Designing a minibinder against a Streptomyces HxlR family regulator

A proline, the first of an adjacent pair, marks out this site on an HxlR family transcriptional regulator from Streptomyces. It sits in a loop between strands, with helices nearby, and offers both a nonpolar ring and a backbone carbonyl. Our binder has 80 residues. All structures and binding effects here are computed, and none is measured.

The target sequence is MTRRRQDSDVCGVTAAIAVVDGKWKTALLWLLESGPHRPAELRRRLPGLSEKVLTEALREMAADGLVHREVYDVLPPKTVYSLTAFGRELAEALAPLSDWGHRRLERLAEAARPAS

The starting binder is SEILRAVFEDSSDSQKEFALSFERKYRKNGGKLSEEDLKELYEKFKKAYADFYEDASEEELRRKFKEFVKFFYKILEENQ

Co-folded model of the target and the binder:
Amino acid sequence: MTRRRQDSDVCGVTAAIAVVDGKWKTALLWLLESGPHRPAELRRRLPGLSEKVLTEALREMAADGLVHREVYDVLPPKTVYSLTAFGRELAEALAPLSDWGHRRLERLAEAARPAS
Amino acid sequence: SEILRAVFEDSSDSQKEFALSFERKYRKNGGKLSEEDLKELYEKFKKAYADFYEDASEEELRRKFKEFVKFFYKILEENQ
């Protein structure tokens, strides 16, 4: 088994989860769904995300066909990331799962409240 | 300066640090960079733009750095 992307022999859910495995990739998908972003913009919106970790996550997402990297050769040079059609499909597929996750968070908050 | 800050507002931390280092050395020398300053700034430039120039030869990097130096001189000269 490779480190990252050799889950094609498992169920589709497991294969999909493998491409968003990690702390930041789902958040990056959500941000990029709103439009193209420069790396510095992504870091400003995700406190705690280092430049090195962001660069690696975007490289992996590009290798998985989820994002597109556009380079503008100007001074200073600019790089812009956007979702591919395939990346947008994944973001849409995750929306019901996000809804389920929010309901789980509500249930945890309800269980933690003091009795009135 | 305000102009330099605006130009690099969306740049990475290392790219902003490169730009600020350039401005600091430019002003310290009264508008002219020494050979030693340029050597130090070149190393910062390579680090700050490694992702963009990943496949560039050393000669190409030096050519791009010279373009940055001209660009900075123009901005900083106009802001004086």

The proline is the target's P76. Binder residues V7, F8, F68 and F71 gather around it, while Y49 and F52 lie against its neighbour P77. Each mutant is built on the best design so far, called the reference, and compared with it.

With D10→Y, S14→V and D51→E, the binder is predicted to hold the target less firmly. The mutant cannot be placed reliably. In the reference, the binder's loop residue D10 forms a salt bridge with the target's R44, which tyrosine could not keep, but any of the replacements may be responsible.

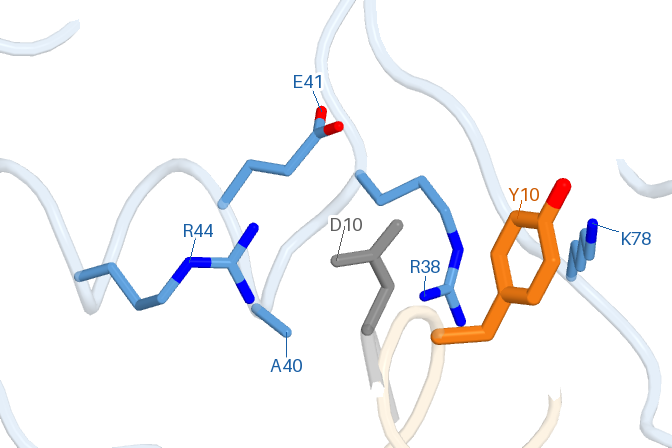
D10→Y, overlaid on the reference pose near the target's R38 and R44, with the old side chain gray, the new one orange and target residues blue. In every panel, a dashed line is a polar contact in that particular model; a bond that most other predictions lack is treated as absent in the text.

In the event of E54→W, affinity will probably stay about the same. The glutamate, in a binder loop, makes no lasting contact, and tryptophan only grazes the target's R69. The ring presumably buries too little surface here to help. We keep the starting design.

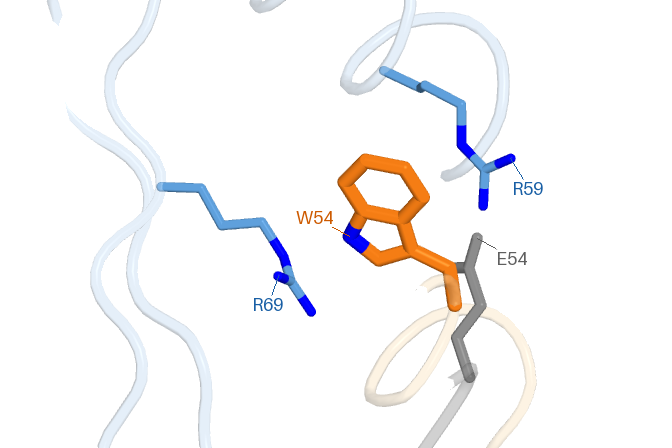
E54→W beside the target's R59 and R69.

With F52→L, Y53→H and F71→L, the predicted association seems to deteriorate. No dependable pose emerges. F52, in the binder's third helix, normally covers the target's V71 and P77, and F71, in the fourth, covers L75 and P76. Shrinking both may cost too much nonpolar contact, though the change at 53 could also matter.

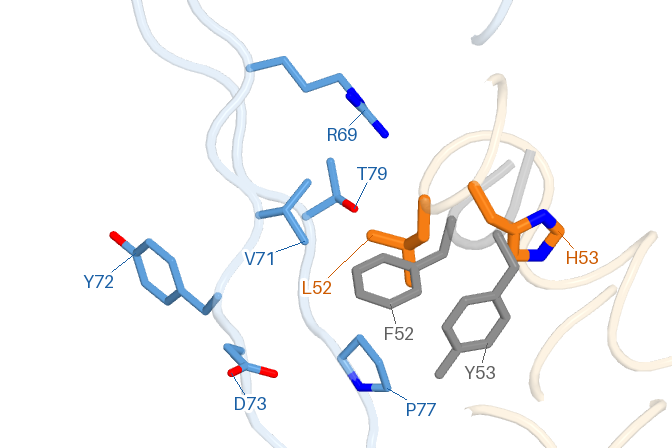
F52→L and Y53→H near the target's R69, V71 and P77.

With F52→V, E54→W and F68→Y, the modelled binder holds the target far more firmly. W54 now nestles among the target's L58, R59, A62, R69 and Y81 and hydrogen-bonds to R59 through backbone. V52 gives up the target's V71, keeps P77 and gains a backbone hydrogen bond to R69, while Y68 covers the same loop residues as phenylalanine did. The binder's S14 and D51 gain hydrogen bonds to the target's E51 and T79 respectively, although D10 loses its bridge to R44.

Recall that tryptophan alone changed little. Perhaps the smaller valine lets this stretch settle closer and seat the ring, but the replacements arrive together and share the credit. This mutant becomes the reference.

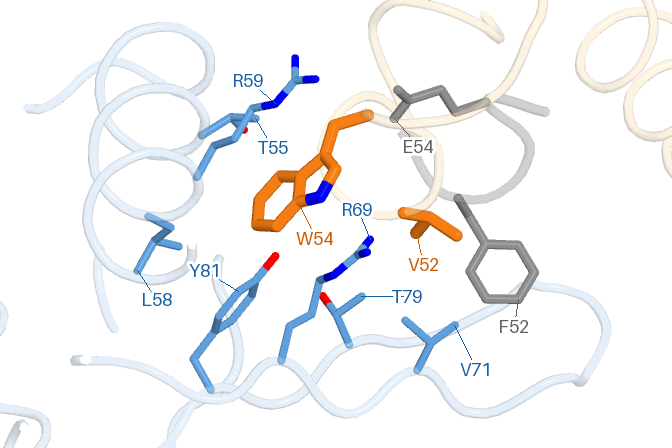
F52→V and E54→W among the target's L58, R59, R69, T79 and Y81.

In the event of F8→K, A50→I and Y53→N, affinity will probably fall sharply. Lysine in the binder's loop loses the contact with the target's P76, N53 makes no lasting contact, and I50 only brushes the target. The unchanged W54 also slips from the target's L58 and A62, suggesting that its fit depends on its surroundings.

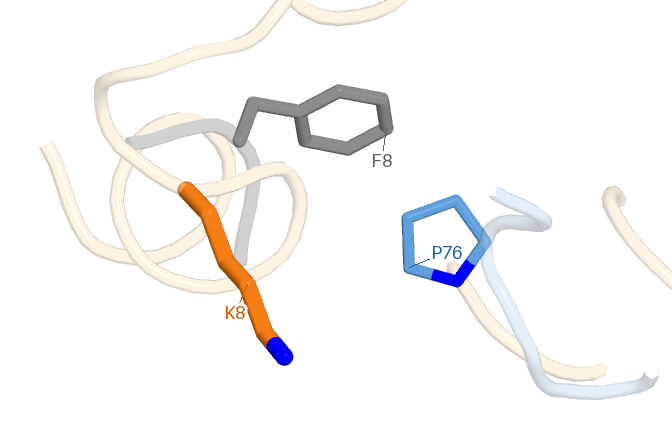
F8→K beside the target's P76.

With W54→F alone, the predicted association seems to deteriorate greatly. The mutant has no trustworthy pose. Phenylalanine is aromatic too, but its single ring probably cannot span the patch from the target's L58 to Y81.

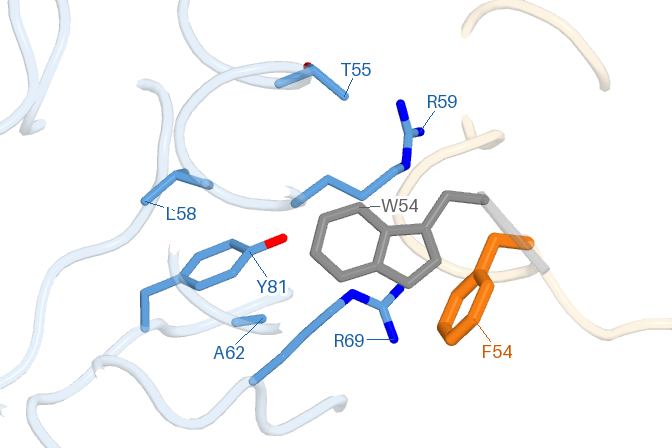
W54→F with the target's L58, R59, A62, R69 and Y81.

With A50→I, W54→F and D55→S, the binder is expected to hold the target far less firmly. Its placement is again uncertain. Serine cannot keep the salt bridge from the binder's D55 to the target's R59, but W54→F is very costly by itself, so we learn little about that bridge.

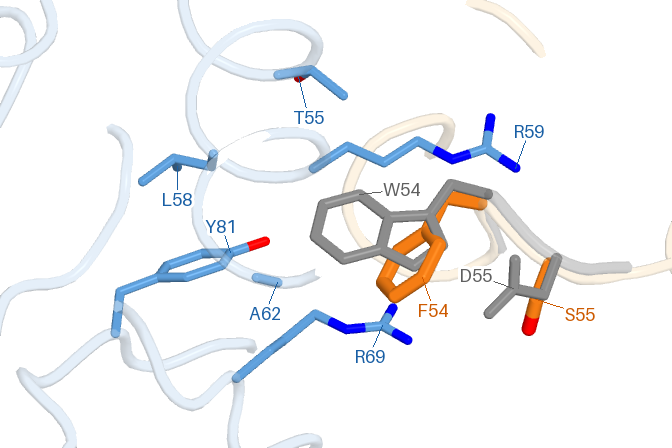
W54→F and D55→S, overlaid on the reference pose near the target's L58, R59 and Y81.

In the event of W54→D, affinity will probably drop steeply. No reliable complex is found. An acid might look suited to the target's R59 and R69, yet aspartate offers almost none of tryptophan's surface. The patch appears to need covering more than it needs a countercharge.

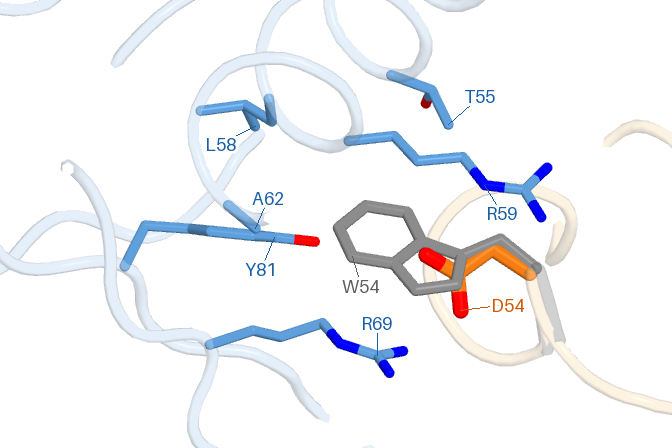
W54→D, overlaid on the reference pose near the target's R59, R69 and Y81.

With F8→R, W54→M and Y68→F, the modelled association seems to weaken greatly. Methionine retains only the target's R69 from tryptophan's contacts. R8 hydrogen-bonds to the backbone of the target's P76 and reaches K78, but brings a positive charge close to R38. F68 keeps tyrosine's contacts. Given the single replacements at 54, losing tryptophan is the likeliest cause.

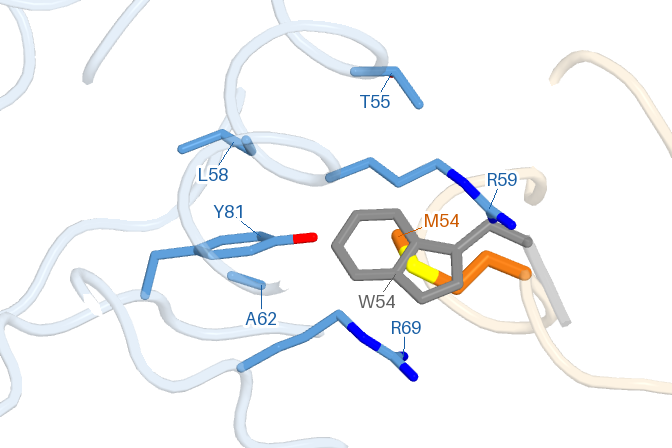
W54→M with the target's L58, R59, R69 and Y81.

With S12→V, Y49→L and V52→Y, the binder is predicted to grip the target much more weakly. The model cannot settle on a pose. Tyrosine restores bulk at 52 and might crowd the backbone bond to the target's R69, but the other replacements prevent a firm conclusion.

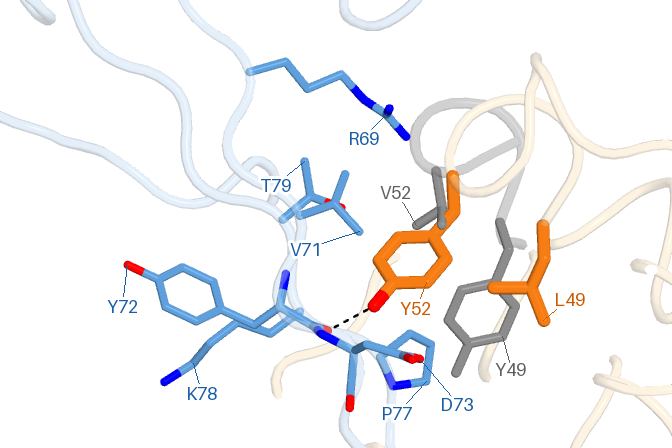
V52→Y and Y49→L near the target's R69, V71 and P77.

In the event of S12→P, affinity will probably decrease. Serine, in a binder loop, only skims the target's A40 and E51, and proline adds just a light touch on P39. Meanwhile the binder's D10 loses the salt bridge it makes in this reference with the target's R38. Proline's rigidity may distort the loop they share.

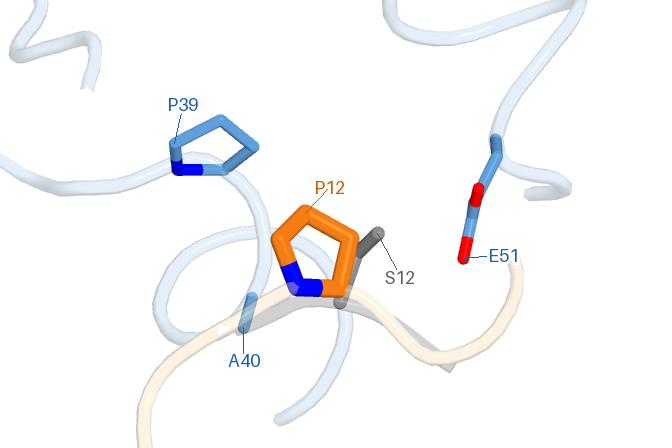
S12→P near the target's P39, A40 and E51.

With Y49→L alone, the computed association seems to suffer badly. Leucine still meets the target's P77, but the binder's D51 loses its hydrogen bonds to the target's T79 and Y81, and W54 loses L58. Tyrosine may therefore brace the end of the third helix, positioning its neighbours.

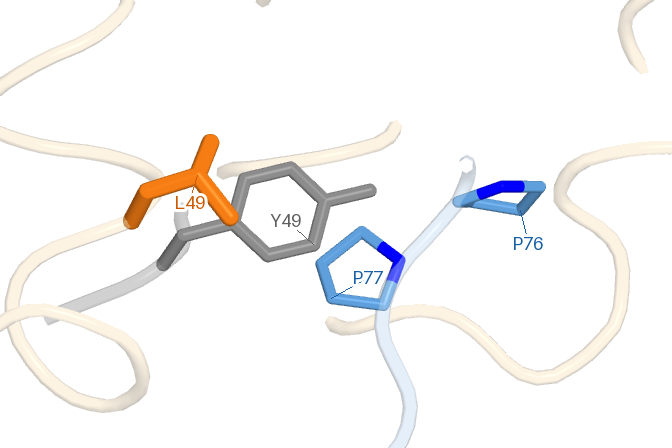
Y49→L beside the target's P76 and P77.

With S12→W, the modelled binder holds the target far less firmly. Tryptophan makes fuller contact than serine, lying against the target's P39, A40, E51 and L54, yet the bridge from the binder's D10 to R38 disappears again. Accommodating the ring may displace the loop. More contact at one position need not improve the whole interface.

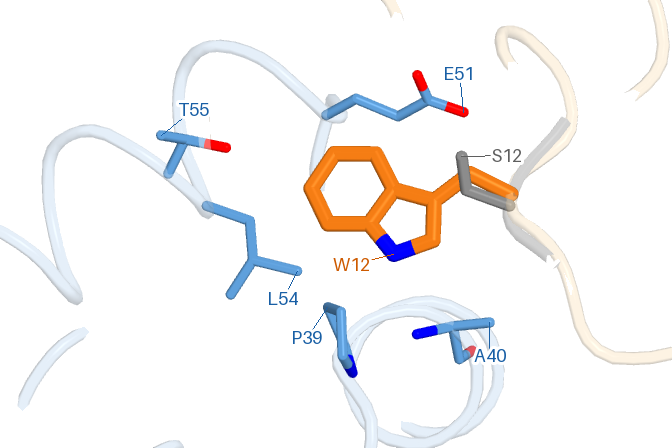
S12→W among the target's P39, A40, E51 and L54.

In the event of Y53→E, affinity will probably decrease greatly. The mutant has no dependable pose. This binder loop residue only brushes the target's R69 and P77, so its contacts do not explain the loss. It may help shape the loop carrying W54.

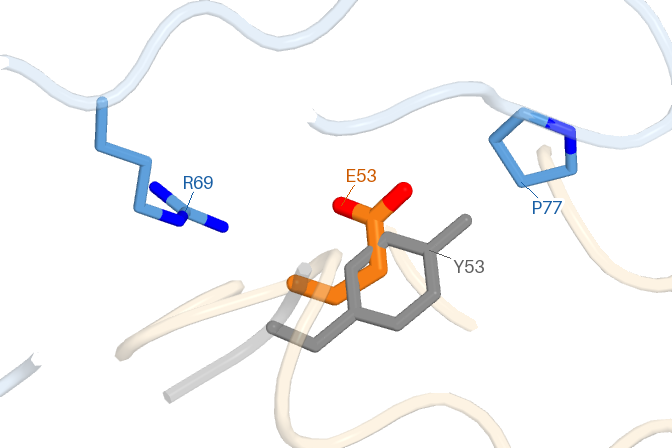
Y53→E near the target's R69 and P77.

With F8→Y, the predicted association seems to improve. Tyrosine keeps the ring against the target's P76, adds a hydrogen bond to that residue's backbone and reaches K78, while the binder's V7 loses its contact with P76. The added hydroxyl plausibly satisfies the proline's carbonyl without bringing charge near R38, as arginine did. This mutant becomes the reference.

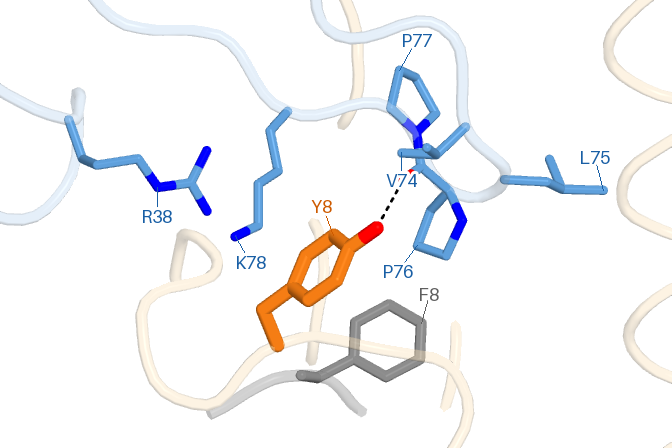
F8→Y with the target's R38, P76, P77 and K78.

With Y49→A, E67→L and F71→E, the binder is expected to hold the target much less firmly. A49 no longer reaches the target's P77, E71 keeps L75 but loses P76, and L67, like the glutamate before it, only grazes L75. The binder's Y8 also loses its hydrogen bond. Stripping rings from around the prolines is a likely cause, and new contacts between the binder's Y53 and the target's D73 do not compensate.

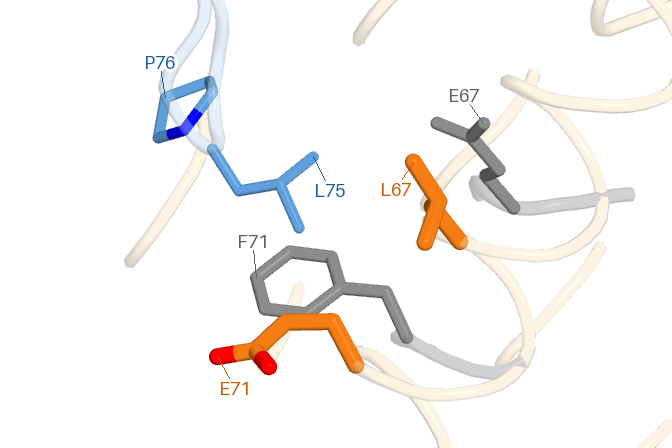
F71→E and E67→L beside the target's L75 and P76.

In the event of A6→Y, Y8→M and Y68→K, affinity will probably fall a long way. M8 makes no lasting contact, K68 only skims the target's prolines, and Y6, in the first helix, touches P76 as lightly as alanine did. The binder's F71 loses P76 as well. Flexible chains seem poor substitutes for rings here, though their effects cannot be separated.

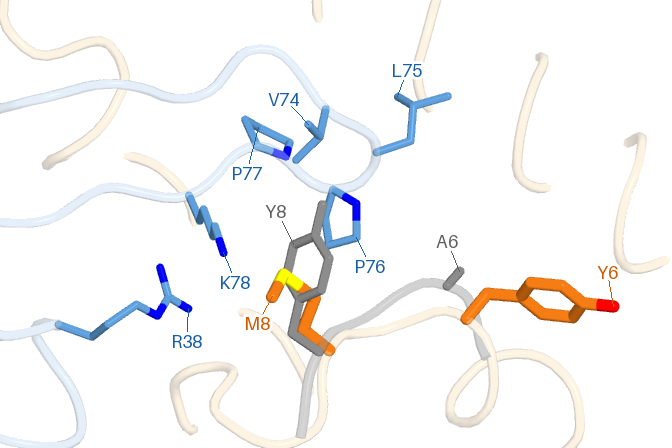
Y8→M and A6→Y near the target's L75, P76 and K78.

With S12→L, the modelled association seems to hold about steady. Leucine rests against the target's P39, A40, R43 and E51. The binder's D10 loses a backbone hydrogen bond to R38 but keeps the salt bridge that proline and tryptophan disrupted. Gain and loss may cancel, and the reference retains serine.

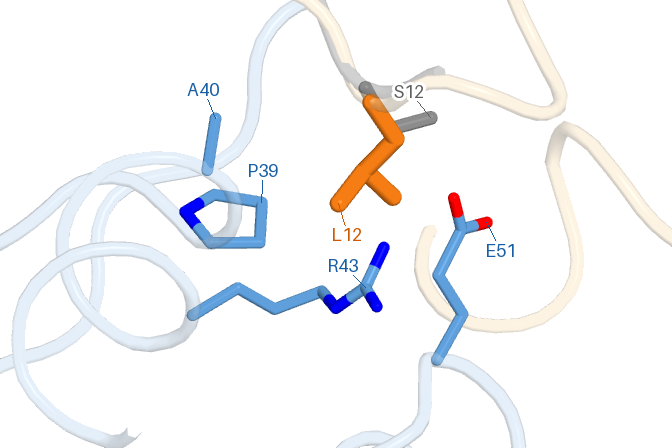
S12→L among the target's P39, A40, R43 and E51.

With Y49→H, D51→E and Y53→F, the binder is predicted to hold the target less firmly. H49 still meets the target's P77, F53 makes only light contact, and the glutamate keeps aspartate's contacts while adding a salt bridge to R69. However, the binder's Y8 loses its hydrogen bond to P76 and its contact with K78. That may outweigh the new bridge, though we cannot say which replacement causes it.

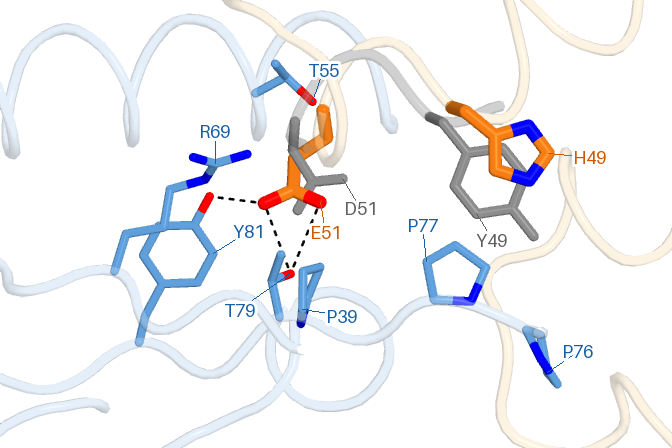
D51→E and Y49→H near the target's R69, P77, T79 and Y81.

The best design overall carries F8→Y, F52→V, E54→W and F68→Y. It is predicted to bind far better than the start, with a confidently modelled interface.

Its sequence is SEILRAVYEDSSDSQKEFALSFERKYRKNGGKLSEEDLKELYEKFKKAYADVYWDASEEELRRKFKEYVKFFYKILEENQ

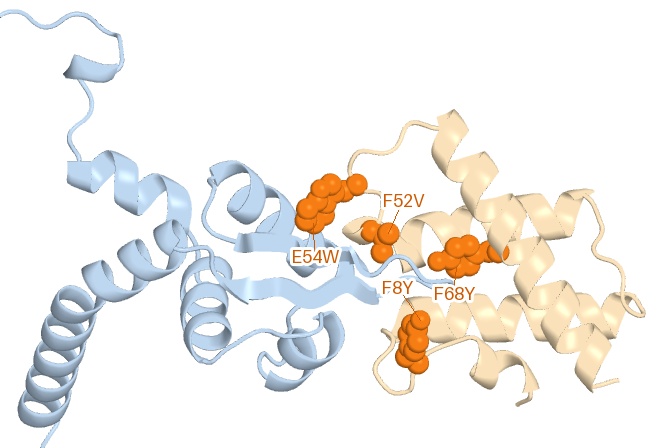
The final complex, with the target pale blue, the binder pale orange and side chains that differ from the start as orange spheres.

What does this target want from a binder? The predictions favor aromatic side chains around its L75, P76 and P77: tyrosine at binder position 8 for both ring contact and a hydrogen bond, tyrosine at 49, and rings at 68 and 71, although those last positions were only changed alongside others. They favor tryptophan at 54, spread over the target's L58, R59, A62, R69 and Y81, in the company of a compact valine at 52 and tyrosine at 53.

The favored design also keeps polar partners in place: the binder's D10, D13 and D55 pair with the target's R38, R43 and R59 respectively, its S14 bonds to the target's E51, and its D51 to T79 and Y81. The predictions argue against smaller side chains at 49 and 54, glutamate at 53, and proline or tryptophan at 12, where serine or leucine serves about equally well.